The target is DELTA-actitoxin-Afr1a.

Target sequence: SADVAGAVIDGAGLGFDVLKTVLEALGNVKRKIAVGIDNESGKTWTAMNTYFRSGTSDIVLPHKVAHGKALLYNGQKNRGPVATGVVGVIAYSMSDGNTLAVLFSVPYDYNWYSNWWNVRVYKGQKRADQRMYEELYYHRSPFRGDNGWHSRGLGYGLKSRGFMNSSGHAILEIHVTKA

Starting binder: NREAVRNEAARLMEQYKDPATREQARAEFRALVDKYVGGSTAGFDYYLNQLANGDLPPHEQQAFLDKIEARAQ

The predicted pose of the binder on its target:
């Protein structure tokens, strides 16, 4: 199927069923995430990197995402006995010279912590790193993964609408559109 | 009621941030956590350490209070 992590699909095809398929391909892992990001921005996106504060992915980001296309990506907790989450930031360079940054945070201990996500545009080229993670998680008003849709303006003629569930088997679906 | 439990948790978390009331707040918060949250001692200690060090953002604290309120009935 074309609906696998690392693929680029038509943006109109991005939805819960596709992301569930991406998520299920990871097998029986306690903390995992499927990420879909739809590019309706009018700009071409080129992968920069993913920063993982916790967890990993066994694939690289799709290299190019044209307007009208969506990327599919995944992540999961680190292998081994240590209880960890899957937490990080995806960065894409956009053809206007700015950077699209996406936070995903799926903690291990739900007694105390919750799922979070964020989407922001940074001026210029900025790779995802610990500083960007801290900005998006602590200082740039992340959305709770609450099984609901949330929206925000991104500046630069863009806006976003996204959904994240509250589960350790997480789905993060984001649509970036013209404002 | 659930709101009263949420408000008590919030009060104790604020008191824990202050060294002058920290030890008493810890004891009272432990009792509340044992009743409503249940988690491990390691999880409890880790969470409080983050709270005291300012490593726990306000939105994460609010999400925890929402969990307390939901579990309190």
């Amino acid at each position: 199927s074309a609906d696998v992590a690392g693929a680029v699909i038509d943006g109109a095809g991005l939805g819960f069923d596709v992301l569930k398929t991406v998520l299920e391909a990871l097998g029986n892992v306690k903390r995992k995430i499927a990420v879909g990001i739809d590019n309706e921005s009018g700009k071409t996106w080129t992968a920069m990197n993913t920063y993982f504060r916790s967890g990993t992915s066994d694939i690289v980001l799709p290299h190019k995402v044209a307007h009208g296309k969506a990327l599919l990506y995944n992540g999961q907790k680190n292998r081994g006995p240590v209880a960890t989450g899957v937490v990080g930031v995806i960065a894409y360079s956009m053809s206007d010279g700015n950077t699209l940054a996406v936070l995903f945070s799926v903690p291990y201990d739900y007694n105390w912590y919750s799922n979070w996500w964020n989407v922001r545009v940074y001026k210029g080229q900025k790779r995802a790193d610990q500083r960007m993670y801290e900005e998006l998680y602590y200082h740039r008003s992340p959305f709770r993964g609450d099984n609901g849709w949330h929206s925000r303006g991104l500046g630069y003629g863009l806006k976003s609408r996204g959904f994240m569930n509250s589960s350790g088997h997480a789905i993060l679906e984001i649509h970036v559109t013209k404002a | 009621n659930r709101e009263a439990v949420r408000n008590e948790a919030a009060r104790l978390m604020e008191q824990y941030k202050d060294p002058a009331t920290r030890e008493q707040a810890r004891a009272e918060f432990r009792a509340l956590v044992d009743k409503y949250v249940g988690g491990s001692t390691a999880g409890f200690d880790y969470y409080l350490n983050q709270l005291a060090n300012g490593d726990l953002p306000p939105h994460e604290q609010q999400a925890f209070l929402d969990k307390i309120e939901a579990r309190a009935q």

All structures and binding outcomes here come from computation, not measurement.

## Mutant 1

The binder's loop residue D55 makes a backbone hydrogen bond to the target's Y138. What does D55→K do?

Prediction: Affinity increases, and this mutant becomes the incumbent, the design to beat. The backbone bond persists, while the binder's Q50 loses its bond to target Y113. These contacts do not explain the gain.

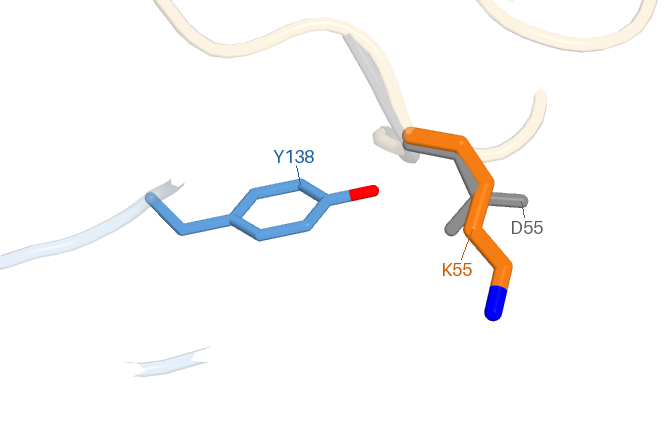
D55→K beside target Y138, with the old side chain gray, the new one orange and target residues blue. These views use one predicted model apiece and draw its polar contacts as dashes; only those that persist from model to model count as bonds in the text.

## Mutant 2

In another binder loop, G38 has no lasting contact and G39 grazes target N111. What about G38→N with G39→A?

Prediction: The pair is expected to help and joins the incumbent. N38 makes a backbone hydrogen bond to target N111, and A39 rests against N111 and W112. Added contact and a stiffer loop could both contribute.

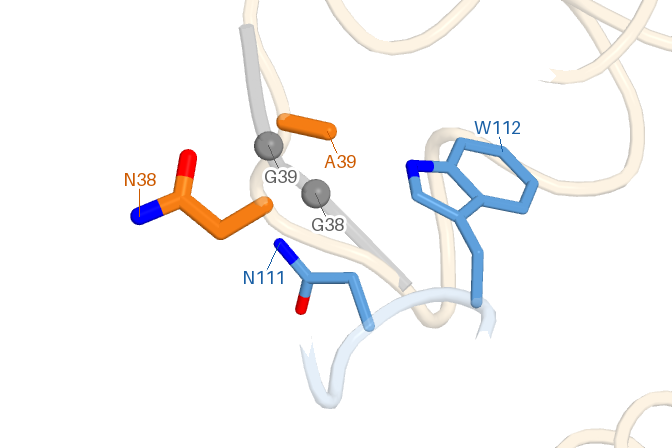
G38→N and G39→A near target N111 and W112.

## Mutant 3

A63, in the binder's fourth helix, lies against target W116 and R144. How does A63→M fare?

Prediction: Affinity decreases sharply, and no reliable binding arrangement emerges. Methionine may be too bulky alongside the surrounding side chains.

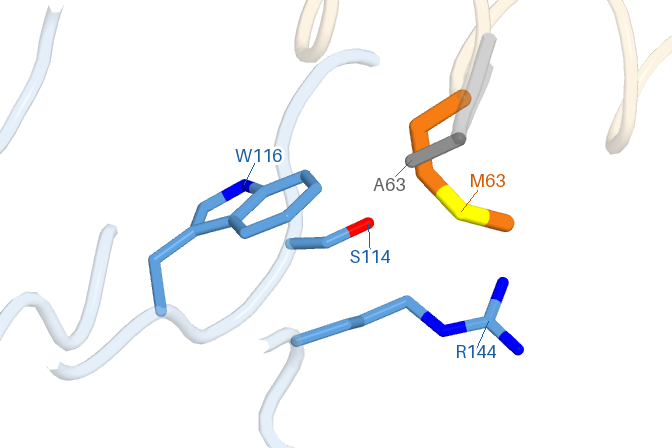
A63→M with target S114, W116 and R144.

## Mutant 4

Binder G54 brushes target Y138, which K55 bonds through the backbone. In the fourth helix, E60 touches target Y113 and W116 and hydrogen-bonds to W116, Y137 and the S114 backbone. What follows from G54→M, K55→F and E60→D?

Prediction: Together they are expected to hurt badly, leaving the binder's placement uncertain. Shorter aspartate may miss glutamate's partners, but the loop mutations could also be responsible.

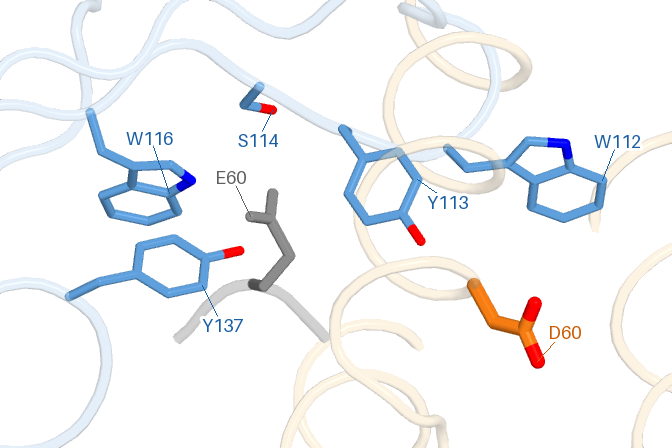
E60→D, overlaid on the earlier design's pose, with target W112, Y113, S114, W116 and Y137.

## Mutant 5

What if the binder's E60, with those same contacts, changes alone through E60→L?

Prediction: Affinity falls steeply. L60 lies against target W116, Y137 and Y138 but cannot make glutamate's side-chain hydrogen bonds, the likely cause. Binder F29, K55 and L56 also lose contacts, although K67 gains one with target W112.

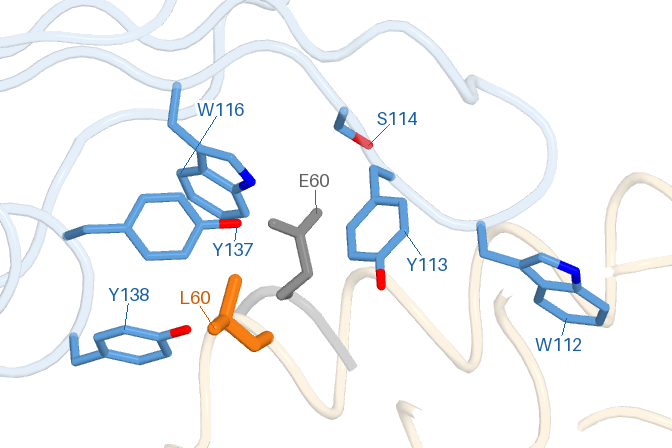
E60→L among target W112, Y113, S114, W116, Y137 and Y138.

## Mutant 6

In the binder's fourth helix, F64 presses against target W112 and D66 forms a salt bridge with target R144. What comes of F64→K and D66→E?

Prediction: A large loss of affinity follows, with no dependable model of the complex. Lysine probably replaces an aromatic partner for tryptophan poorly, though the longer acid's effect cannot be separated out.

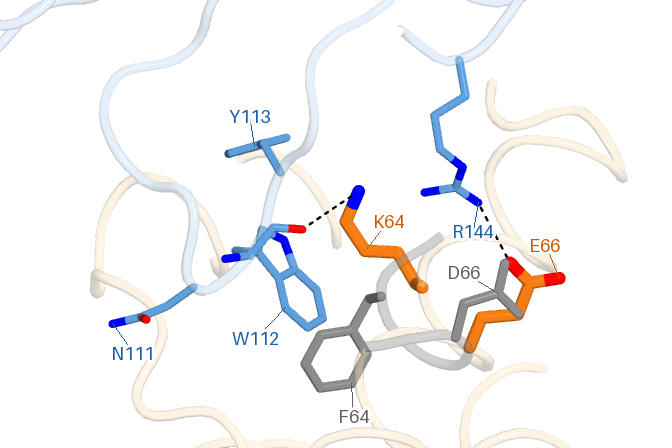
F64→K and D66→E with target N111, W112, Y113 and R144.

## Mutant 7

The binder's P57, in the loop before that helix, sits against target Y137 and Y138. Does P57→R help or hurt?

Prediction: It is expected to hurt greatly, and how the mutant would dock is unclear. Proline's compact ring probably both suits the tyrosines and holds the loop in shape.

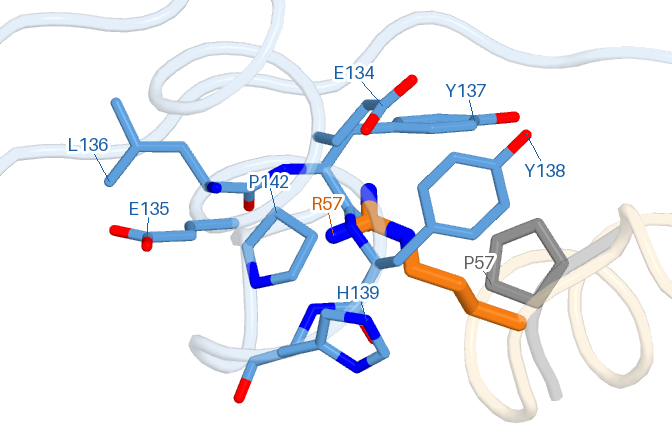
P57→R, overlaid on the earlier design's pose, near target Y137, Y138 and P142.

## Mutant 8

Binder F64 contacts target W112, and K67 hydrogen-bonds to the target's Y110 backbone. What happens with F64→M and K67→E?

Prediction: Affinity drops heavily, without a trustworthy bound structure. Methionine is hydrophobic but lacks a flat ring, and glutamate cannot donate a hydrogen bond to a backbone carbonyl. Either could matter.

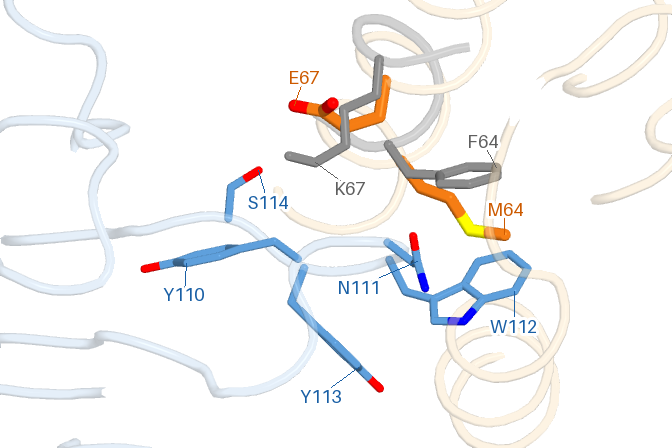
F64→M and K67→E, overlaid on the earlier design's pose, along target Y110 through S114.

## Mutant 9

Y47, in the binder's third helix, leans on target W112 and Y113. What is the effect of Y47→Q?

Prediction: The mutation is expected to hurt severely, and the binder has no clear placement. Losing a broad ring against these aromatic residues is a plausible reason.

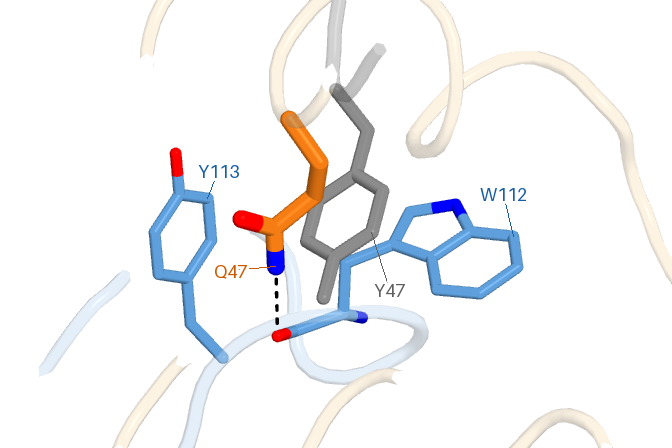
Y47→Q beside target W112 and Y113.

## Mutant 10

Binder N38 bonds through its backbone to target N111, and Y47 meets W112 and Y113. Binder H59, in the fourth helix, touches target W116, Y138 and P142 and bonds to the Y137 backbone. How do N38→P, Y47→F and H59→R fare?

Prediction: Affinity decreases. F47 keeps tyrosine's contacts, but P38 only skims target N111, and R59 meets W116, S141 and P142 while leaving Y137 and Y138. The lost hydrogen bonds may outweigh new ones from binder K67 and R71.

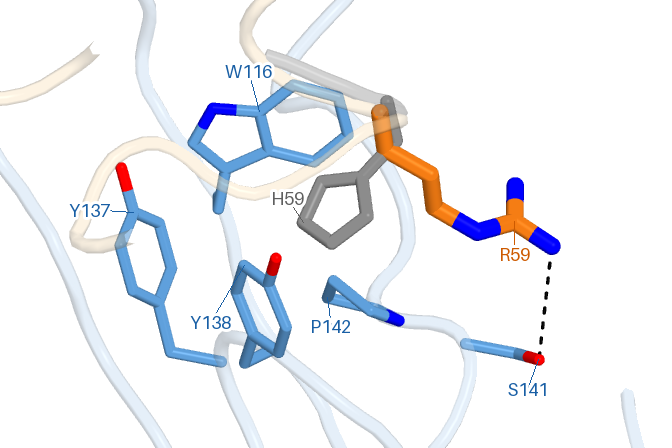
H59→R with target W116, Y137, Y138, S141 and P142.

## Mutant 11

Binder Y47 lies on target W112 and Y113, E60 bonds to S114, W116 and Y137, and A63 touches W116 and R144. What about Y47→K, E60→N and A63→E together?

Prediction: The combination is expected to hurt. K47 retains tyrosine's partners and bonds to the target's W112 backbone. N60 makes only faint contact, while E63 takes over the bonds to target S114 and W116. Contacts shift elsewhere too, and the relocated glutamate may compensate only partly.

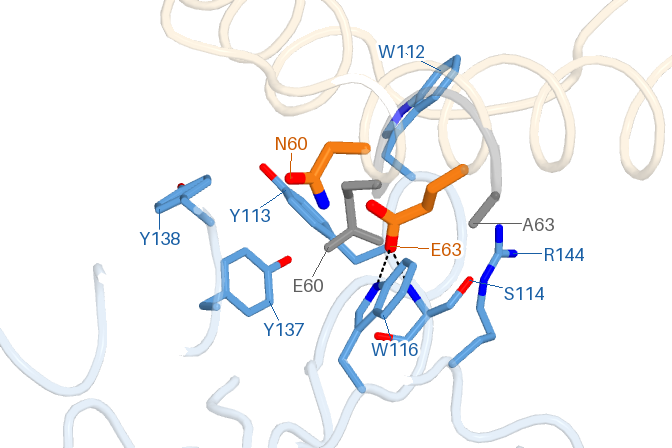
E60→N and A63→E near target Y113, S114, W116 and Y137.

## Mutant 12

What does Y47→N alone do at the binder position facing target W112 and Y113?

Prediction: Affinity goes down. N47 still touches both and hydrogen-bonds to target D109 and Y113. Binder K67 also gains bonds, while A39 loses target W112. The added polar contacts apparently cannot replace the ring.

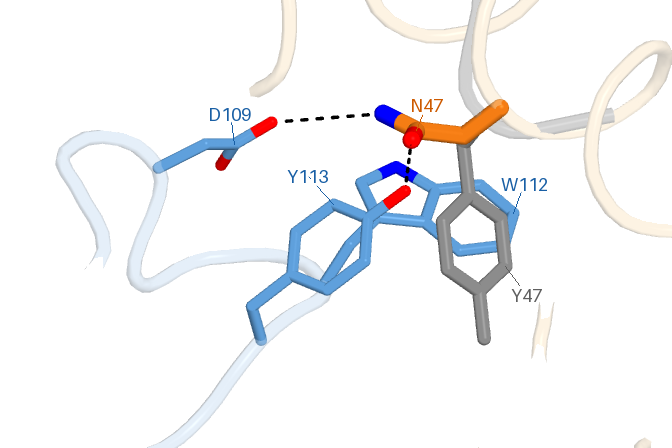
Y47→N with target D109, W112 and Y113.

## Mutant 13

Q15, in the binder's first helix, makes no consistent target contact, while Y47 meets target W112 and Y113. What do Q15→E and Y47→F bring?

Prediction: Affinity is essentially unchanged, so the incumbent stays. E15 remains out of contact, F47 keeps both partners, and binder K67 adds a bond to the target's Y113 backbone. The binder's tyrosine hydroxyl seems dispensable.

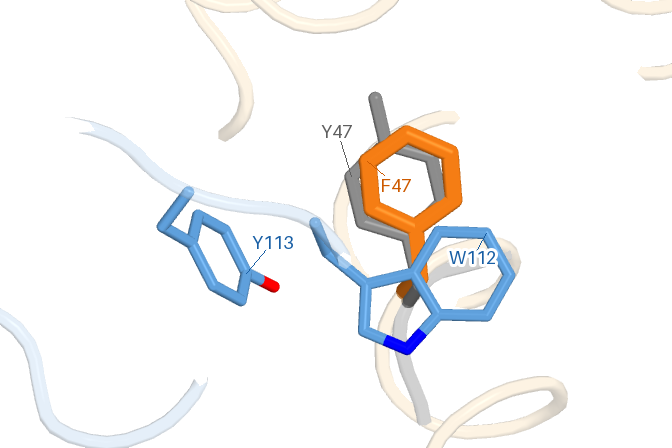
Y47→F beside target W112 and Y113.

## Mutant 14

The binder's loop residue V37 touches target N111. What if V37→I accompanies Y47→F, opposite target W112 and Y113?

Prediction: Affinity increases, and both mutations enter the incumbent. I37 reaches target W112 as well as N111, while F47 and K67 behave as in mutant 13. That comparison suggests the larger isoleucine contributes, although it is never tested alone.

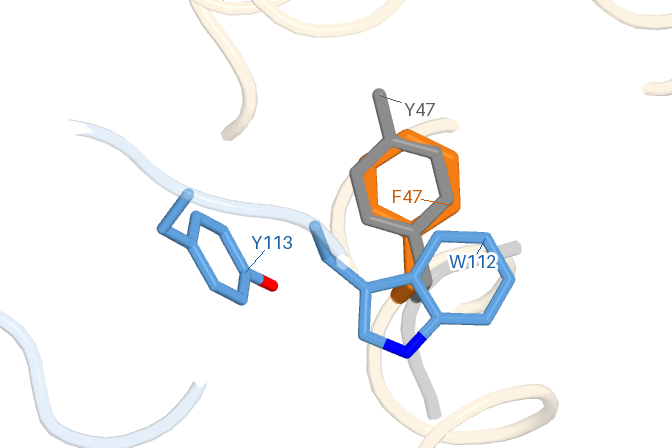
Y47→F against target W112 and Y113.

## Mutant 15

Binder Q50, in the third helix, lightly touches target Y113, loop residue L56 rests against it, and A63 meets target W116 and R144. How do Q50→D, L56→V and A63→S fare?

Prediction: The set is expected to help and is kept. D50 hydrogen-bonds to target Y113, and S63 bonds to S114 while staying against W116. V56 only brushes target Y113 and Y138. The new bonds may outweigh the reduced packing, but no single mutation can be credited.

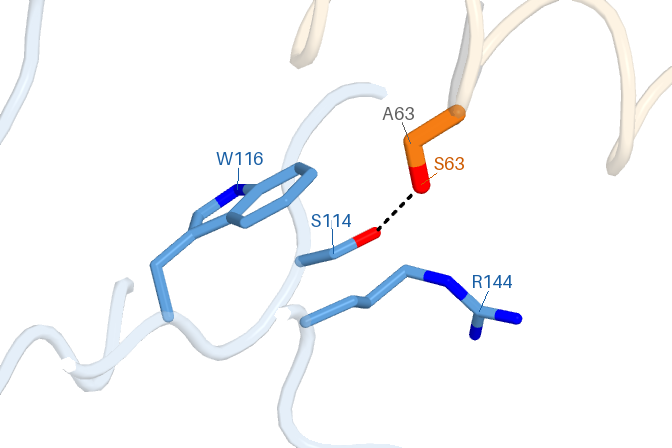
A63→S with target S114, W116 and R144.

## What the target wants

Mutant 15 is the best design overall, with a confidently modelled interface and far higher predicted affinity than the start. It carries V37→I, G38→N, G39→A, Y47→F, Q50→D, D55→K, L56→V and A63→S.

Final binder: NREAVRNEAARLMEQYKDPATREQARAEFRALVDKYINASTAGFDYFLNDLANGKVPPHEQQSFLDKIEARAQ

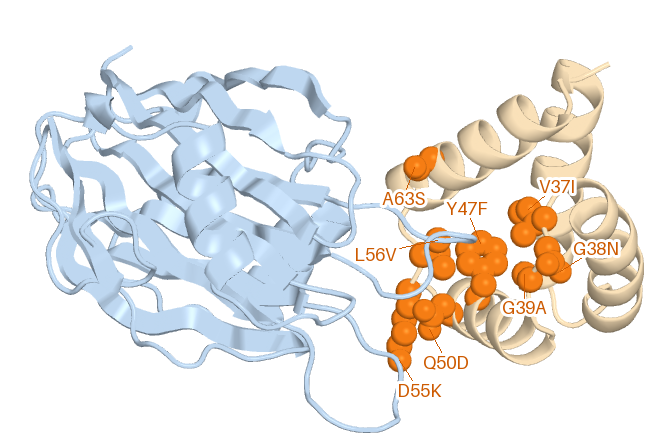
The final complex, with the target pale blue, the binder pale orange and mutated side chains as orange spheres.

The predictions favor a hydrophobic cradle for target W112, formed by binder F29, V33, A39, F44, F47 and F64, with I37 against neighboring N111. Binder position 47 does best with an aromatic ring, which also meets target Y113.

Around target W116, Y137 and Y138, they favor the binder's compact P57, the ring of H59 and the long, hydrogen-bonding E60, with small alanine or serine at 63. Binder D50 adds a bond to target Y113, K55 a backbone bond to Y138, and K67 bonds to S114 and the Y110 and Y113 backbones.

In the binder, they argue against amide side chains at 47, arginine at 57, leucine at 60 and methionine at 63. Shortening E60 or replacing H59, F64 or K67 also looks risky, though that evidence comes only from combined mutations.